The binder covered a largely hydrophobic surface on the Antitoxin Xre/MbcA/ParS-like toxin-binding domain-containing protein from Rothia. Aromatic and aliphatic side chains from the target's helices, strands and loops, with polar groups among them, met the strands and loops of a 72-residue minibinder. All structures and outcomes described here were computed, and none was tested by experiment.

Target sequence: MCHTIDCKDAHAQAVIDQLVAEFTRDLESLPADFLASIDDIEDVKSRMRSLVARASVKGYGDLIGPVYDLDNTMKLLKVTSRAAISKQVKHHKLLRLTIENSESIFPVFQFEGRAVRGDIQQVLRAFGDADSFAVAQWFNTPLDGVTPLDLLDQGRLDTVLTEARALATGWQTV

Starting binder: MKVRIRFEVDGKVVTVNPEDKSYDIRVAEFNGKYHGNIVYRSPSGKRYFIAFVFLPDQKEVSAKALPFGFRR

Predicted structure:
């Protein structure tokens, strides 16, 4: 019985039930041979979790979107040491935000399956040592209704790189 | 919150209250601080991205306005 501040209301539960039922039917309609051909179920699960996380963004998450903590990021990337994560961040292969108490959070938008998107890695290299919170916000900030992430999803990497390089130059020279 | 976001564009200082809805401003509380950005259109039509962070009781914060799109 739901009767605390953590409980969903009846409408929210009905929406969840409808989505789950429809998704289940869609999965059941897939060819059994296709389902049997999935060799890395954890990769598929990670892609699904990223989609749900992006769809659920609200409030302050509108600036940078949803985030994973360090443990989830390590599991996602199949990395067993914090040093390996720090090395990827230092080499601009992974975007990390450091918050109070030395906690690390990682914007979900950079992940596709169990890897950091290659196009995002190129943009991170263009920014270099620019402030990570500013970079994370920039990826998610619309200009005329279109964000840099939208442009990347449309295959417009060169456009995004041109803008990132201009920002990085400005942040570094002054 | 009554903070003033202060930045320079073309040698002139612009001051914006983050609650001023005439500007394209996004602000949210995150990790005990307020983070945000402004997409500012100058009188010449150029666009700038201003990222800032401030503490809840801060009265003014200076931020850098950088070209959004083509650099000049």
């Amino acid at each position: 019985m739901c009767h605390t501040i953590d409980c969903k209301d009846a409408h929210a539960q009905a929406v969840i039930d409808q989505l789950v039922a429809e998704f289940t039917r869609d999965l059941e309609s897939l060819p059994a041979d296709f389902l049997a051909s999935i060799d890395d179920i954890e990769d598929v699960k990670s892609r699904m979790r990223s989609l749900v996380a992006r769809a659920s963004v609200k409030g302050y998450g509108d600036l940078i979107g949803p985030v994973y903590d360090l443990d989830n990021t390590m599991k996602l990337l199949k990395v067993t040491s914090r040093a390996a994560i720090s090395k990827q961040v230092k080499h601009h292969k992974l975007l990390r935000l450091t918050i109070e108490n030395s906690e690390s959070i990682f914007p979900v938008f950079q992940f596709e399956g169990r890897a950091v998107r290659g196009d995002i890695q190129q943009v991170l290299r263009a920014f270099g040592d620019a402030d990570s919170f500013a970079v994370a916000q920039w990826f998610n900030t619309p200009l005329d209704g279109v964000t840099p992430l939208d442009l990347l999803d449309q295959g417009r990497l060169d456009t995004v790189l041109t803008e990132a390089r201009a920002l990085a130059t400005g942040w570094q020279t002054v | 919150m009554k903070v003033r976001i202060r930045f320079e564009v073309d040698g002139k200082v612009v001051t914006v209250n983050p609650e001023d809805k005439s500007y394209d401003i996004r602000v949210a509380e995150f990790n005990g601080k307020y983070h945000g950005n402004i997409v500012y259109r100058s009188p010449s039509g150029k666009r700038y991205f201003i990222a800032f962070v401030f503490l809840p009781d801060q009265k003014e914060v200076s931020a850098k306005a950088l070209p959004f799109g083509f650099r000049r």

At the outset, binder F30 lay among target Y60, I64, I99, I105 and F133, while binder F49, L66 and F68 covered the region around target W138 and W171. Each step was compared with the baseline, the best design up to that point.

## Step 1: V39S and R71K

Predicted binding after V39S and R71K was greatly reduced, and both were discarded. Binder V39, on strand 4, had only grazed target T141, P142 and L143, and loop residue R71 had no lasting partner. The variant could not be placed reliably on the target, which such sparse contacts did not explain.

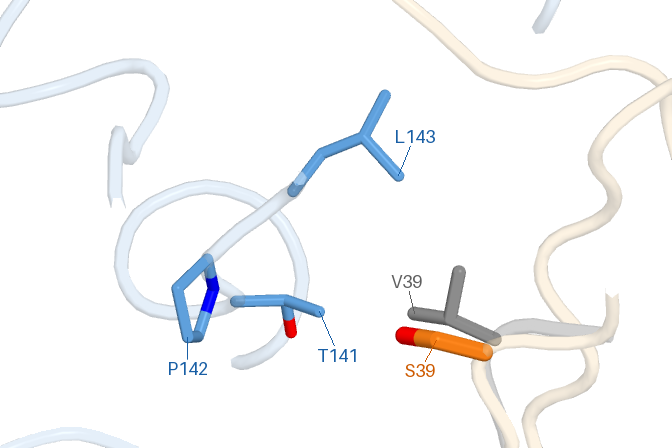
V39S beside target T141, P142 and L143, with the old side chain gray, the new one orange and target residues blue. Throughout, dashed lines are the polar contacts of just the one model drawn; the text counts only contacts that most of the models share.

## Step 2: E29W and N31D

Against the baseline, E29W with N31D won on predicted binding, and the pair was carried forward. On strand 3, W29 brushed target V52 and S56, where glutamate had brushed Y60. Loop residue D31 stayed against target I99 and E100, added A53 and hydrogen-bonded to the E100 backbone. These gains may have outweighed the nearby like charge of E100 and the loss of binder R26's hydrogen bonds, but neither mutation could be credited alone.

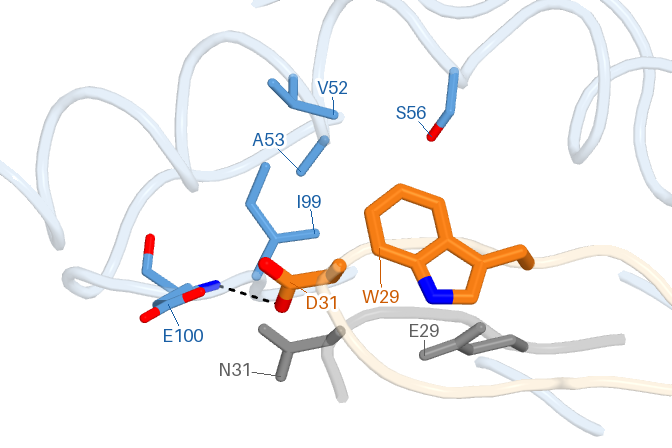
N31D and E29W with target V52, A53, S56, I99 and E100.

## Step 3: G36S and F70Y

G36S and F70Y produced much looser modelled binding and were dropped. Binder G36, on strand 4, had skimmed target Q137, while loop residue F70 had rested on target L143, P148, L151, T159 and E163. No dependable pose emerged. Serine may have crowded the glycine site, or the tyrosine hydroxyl may have suited the mostly nonpolar patch poorly.

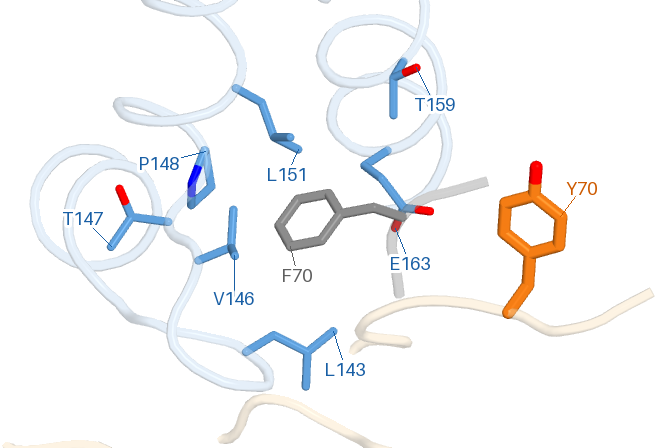
F70Y, laid onto the earlier design's pose, near target L143, P148, L151, T159 and E163.

## Step 4: A28K and F30G

Expected binding fell steeply after A28K and F30G, so the baseline stood. On strand 3, A28 had fitted against target Y60 and L63, and F30 against target V57, Y60, I99, I105 and F133. Removing the ring while introducing a long, charged side chain plausibly spoiled this hydrophobic fit, leaving the binder's position uncertain.

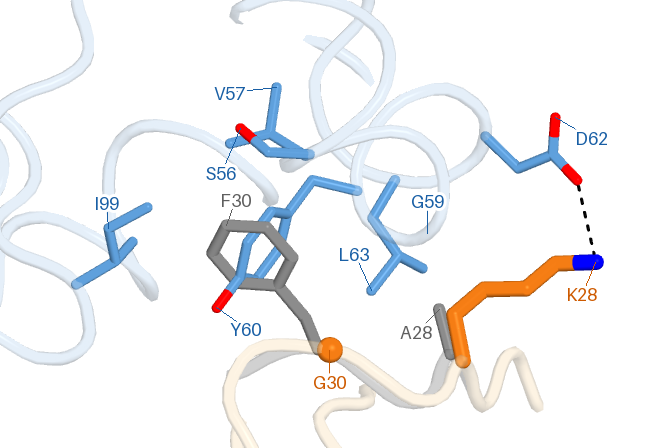
F30G and A28K near target V57, Y60, L63 and I99.

## Step 5: R26D and W29F

R26D with W29F lost to the baseline in the prediction and was not kept. On strand 3, D26 retained arginine's contact with target L63 and formed a salt bridge with target K58. F29 exchanged tryptophan's light contacts for packing against target R54 and V57 and a backbone hydrogen bond to K58. However, binder A28 and H35 left target Y60, and binder F30 left target I105, perhaps costing more than the new contacts returned.

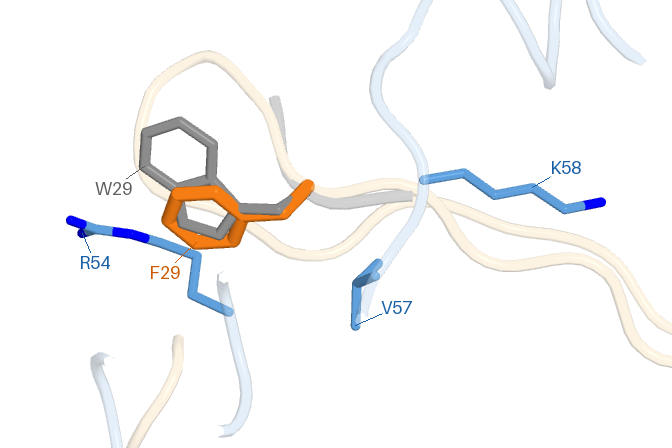
W29F with target R54, V57 and K58, the old binder laid onto the new pose.

## Step 6: N37Q and F68E

N37Q and F68E gave far weaker computed binding, with no trustworthy pose, and were rejected. Binder N37, on strand 4, had hydrogen-bonded to target Q137 and T141, and loop residue F68 had covered target W138, T141 and L143. A longer amide could have misaligned those bonds, and a carboxylate is a poor substitute for a ring against nonpolar groups.

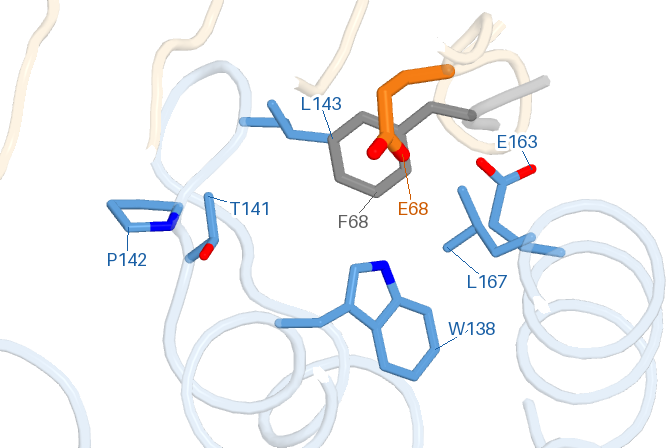
F68E beside target W138, T141, L143 and E163.

## Step 7: F49G and R72E

Predicted binding after F49G and R72E dropped sharply, and neither was retained. On strand 5, F49 had spanned target Q137, W138, T141, L167 and W171. The binder's terminal R72 had lain near target R156, so reversing its charge might have eased a repulsion. Yet no reliable complex emerged, probably because glycine removed aromatic packing and destabilized the strand.

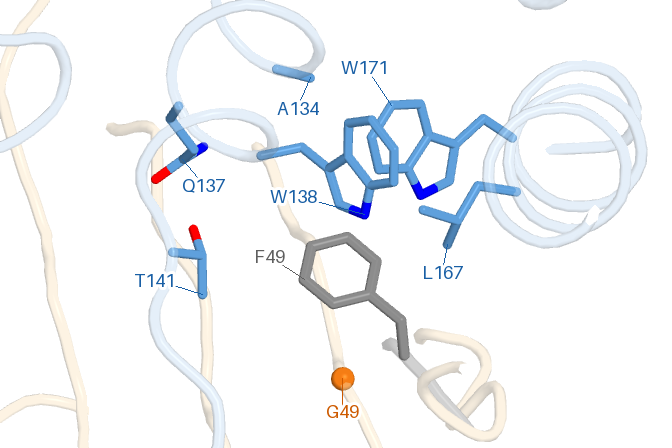
F49G with target A134, Q137, W138, T141, L167 and W171.

## Step 8: R26M and A28I

Against the baseline, R26M with A28I lost heavily on modelled binding and was set aside. Both original residues had touched target L63, and A28 had also met target Y60. The variant's placement was uncertain. Branched isoleucine may have been too bulky for the alanine site, although its effect was not separated from methionine's.

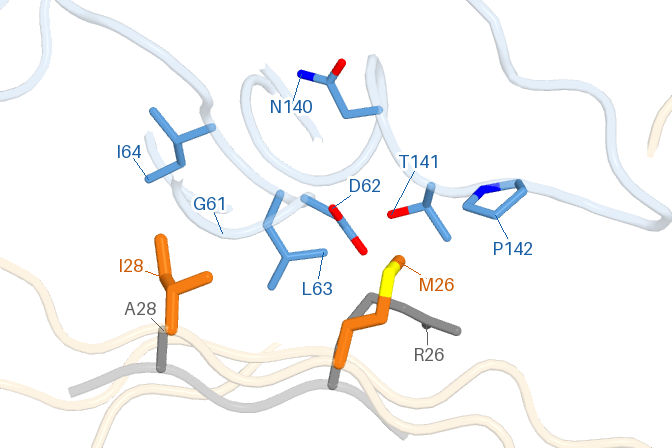
A28I and R26M near target D62, L63, I64, N140 and T141.

## Step 9: R41L and F68Y

R41L and F68Y produced looser predicted binding, leaving the baseline in place. Binder position 41, on strand 4, had no persistent contact before or after. Y68 kept target W138 and L143, reached E163 and replaced packing against T141 with a hydrogen bond to its backbone. These contacts did not explain the decline.

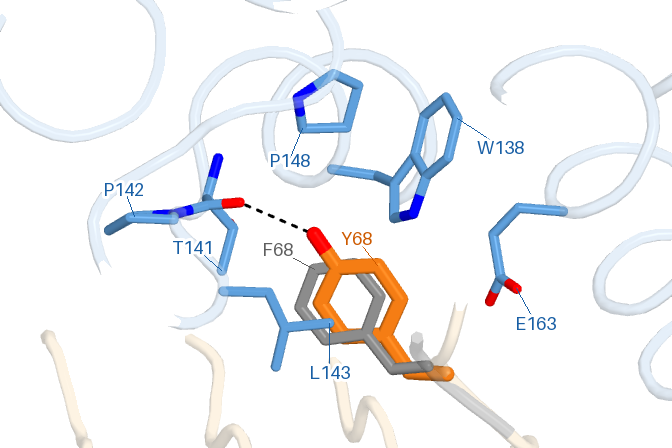
F68Y with target W138, T141, L143 and E163.

## Step 10: D31Q and F68Y

Computed binding was reduced after D31Q and F68Y, and the pair was dropped. Binder Y68 behaved as in step 9. Q31 kept the hydrogen bond to target E100 and removed the like-charge pairing, but lost target A53. Relieving that repulsion was apparently insufficient to improve this combination.

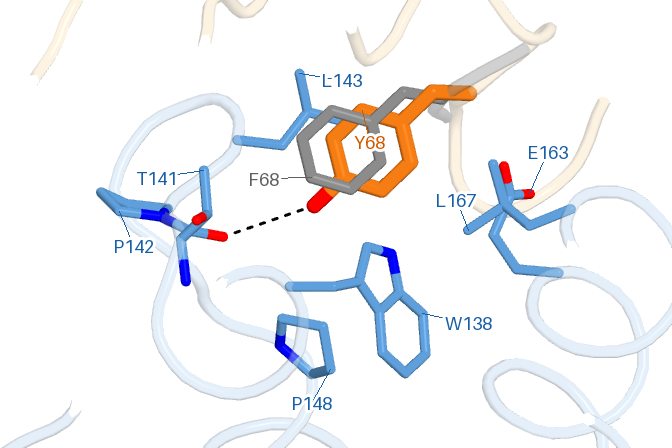
F68Y near target W138, T141, L143, E163 and L167.

## Step 11: N37H and F70V

N37H with F70V fell far behind the baseline in expected binding and was discarded. The variant had no convincing pose. Histidine may have been unable to reproduce asparagine's hydrogen bonds to target Q137 and T141, and valine may have been too short to cover the patch around target P148 and L151.

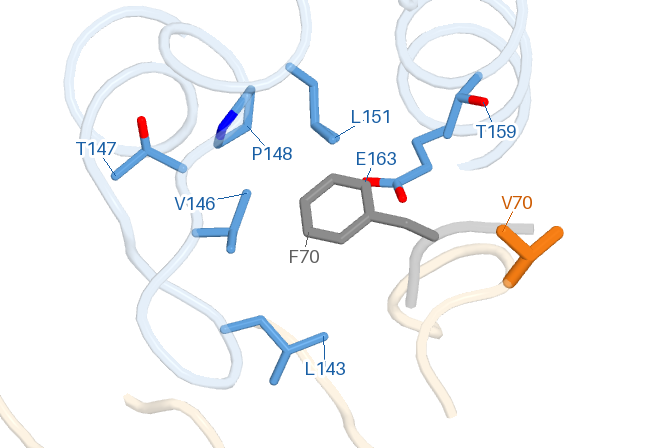
F70V beside target L143, P148, L151, T159 and E163.

## Step 12: N37R and A51G

N37R and A51G gave much weaker predicted binding and were rejected. Arginine put a long, charged group at the binder's compact hydrogen-bonding site, while glycine removed the strand 5 methyl group that had met target A134. As in steps 6 and 11, the pose was unresolved, suggesting a need for asparagine, though a second mutation was present each time.

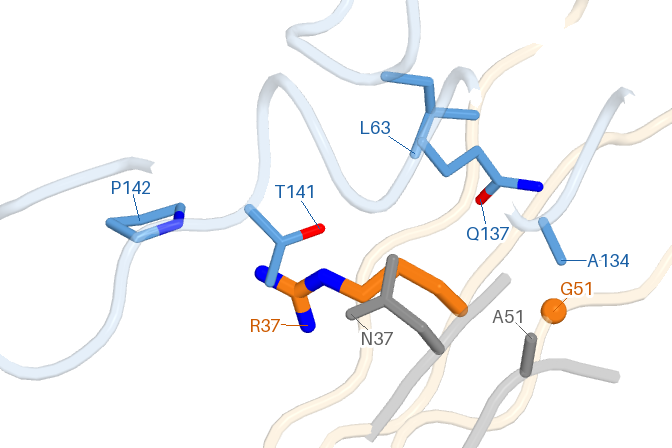
N37R and A51G with target L63, A134, Q137, T141 and P142.

## Step 13: F30Y and D31F

Modelled binding after F30Y and D31F was greatly reduced, and the baseline held. Binder Y30 kept phenylalanine's neighbors. F31 gave up target A53 and the hydrogen bond to E100, instead joining Y30 against target V57, Y60, I99 and I105, while binder H35 lost target Y60. Crowding, a buried hydroxyl or the missing bond could each have contributed.

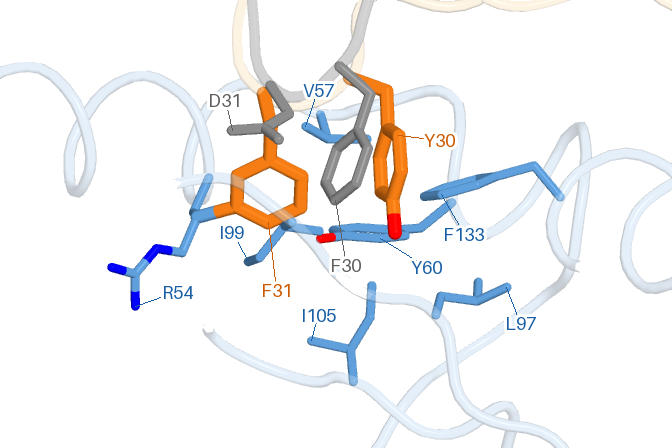
F30Y and D31F among target V57, Y60, I99, I105 and F133.

## Step 14: W29K and F68Y

W29K with F68Y roughly tied on predicted binding, so the baseline was retained. Binder K29 lost tryptophan's glancing contacts, and Y68 again bonded to the backbone of target T141. Binder A28 gained target G59, while binder F49 lost target Q137. Tyrosine at 68 thus seemed tolerable here, although none of its pairings had brought a gain.

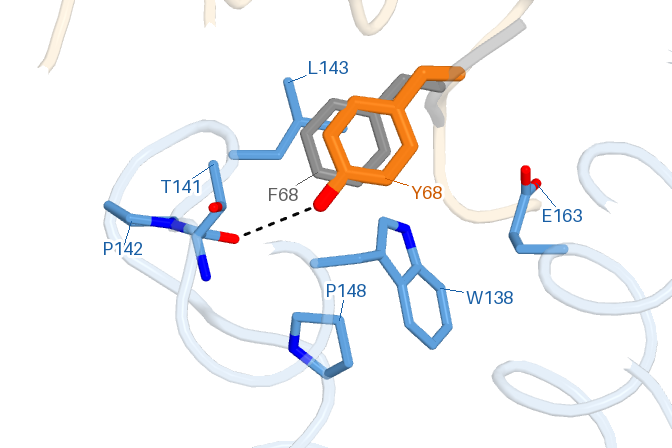
F68Y beside target W138, T141, P142 and L143.

## Step 15: E19L and H35Q

E19L and H35Q produced much tighter predicted binding, and both entered the baseline. In a binder loop, L19 met target S56, where glutamate had had no steady partner. On strand 4, Q35 kept target F133 but released Y60. Binder V27 gained packing against target V57 and a backbone hydrogen bond with K58, and binder W29 settled against target R54. Binder D31 no longer pressed against target E100, nor binder A51 against target A134. Closer engagement of the target's R54 to K58 segment plausibly explained the gain, which belonged to the pair jointly.

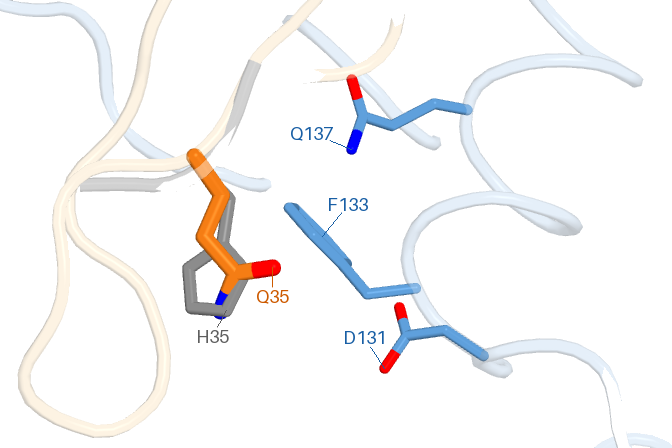
H35Q with target D131, F133 and Q137, the old binder laid onto the new pose.

## Step 16: R26Y and P67H

Expected binding declined severely after R26Y and P67H, and neither was kept. Binder R26 had leaned on target L63, and loop residue P67 had only grazed target L167. The variant could not be positioned reliably. Losing proline may have loosened the loop carrying binder L66 and F68, or tyrosine may have fitted poorly at 26.

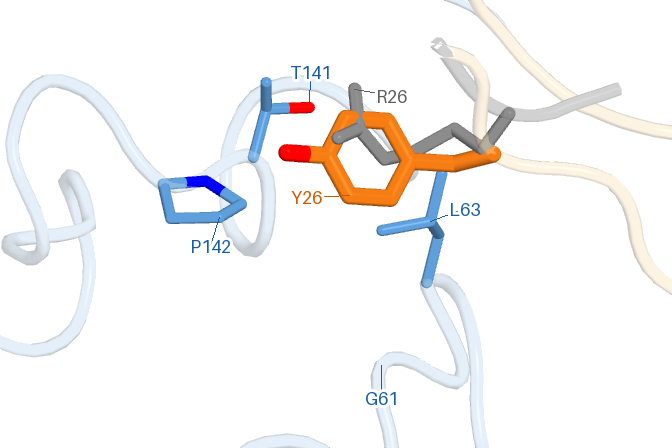
R26Y near target G61, L63, T141 and P142.

## Step 17: L19F and G32L

Against the baseline, L19F with G32L lost by a wide margin in computed binding and was discarded. Binder F19 no longer held target S56. Loop residue L32 reached target R49, V52, A53 and E100, where glycine had merely skimmed E100, and binder R26 gained hydrogen bonds to the target backbone. However, the contacts that binder V27 and W29 had gained in step 15 vanished, consistent with their being important.

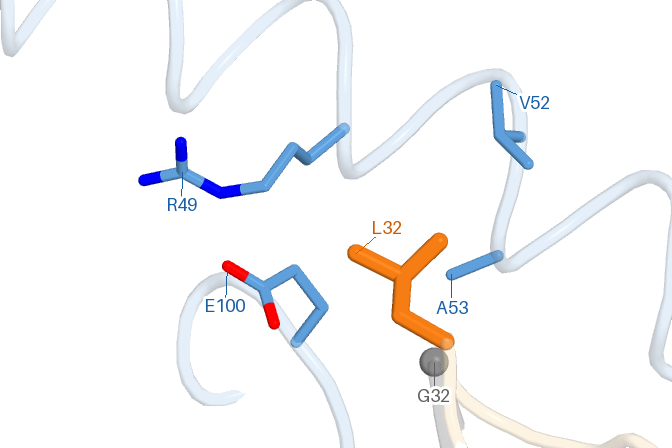
G32L with target R49, V52, A53 and E100, the old binder laid onto the new pose.

## The resulting design

The best design came from step 15 and carried E19L, E29W, N31D and H35Q. It had a confidently modelled interface and was predicted to bind far better than the starting binder.

Final binder: MKVRIRFEVDGKVVTVNPLDKSYDIRVAWFDGKYQGNIVYRSPSGKRYFIAFVFLPDQKEVSAKALPFGFRR

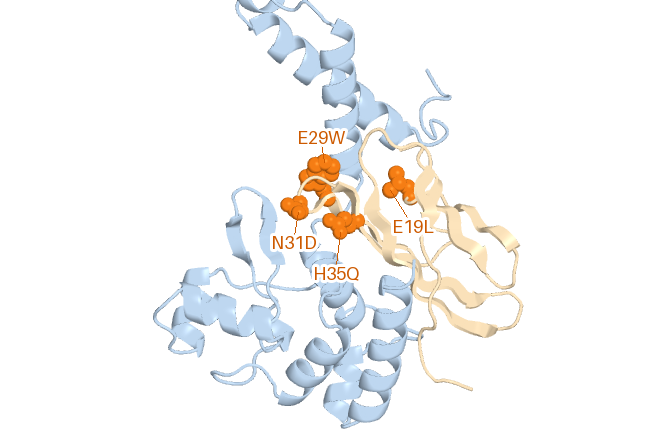
The whole final complex, with the target pale blue, the binder pale orange and side chains that differ from the start as orange spheres.

The predictions favored hydrophobic coverage of two target regions: binder F30 against target Y60, L97, I99, I105 and F133, and binder F49, L66, F68 and F70 across target W138, L143, E163, L167 and W171. Between them, they favored a small alanine at binder position 28 and asparagine at 37, hydrogen-bonded to target Q137 and T141. Binder R41 and R47 supplied positive partners for target D144.

The best predicted fit combined leucine at binder position 19 and glutamine at 35 with W29 and D31, and brought binder L19, V27, W29 and Y34 against the target's A53 to K58 segment. Because mutations came in pairs, these individual preferences remained inferences. The predictions argued against stripping the aromatic anchors, putting charge on the hydrophobic patches, enlarging binder positions 28 or 37, and adding contacts at the expense of those already in place.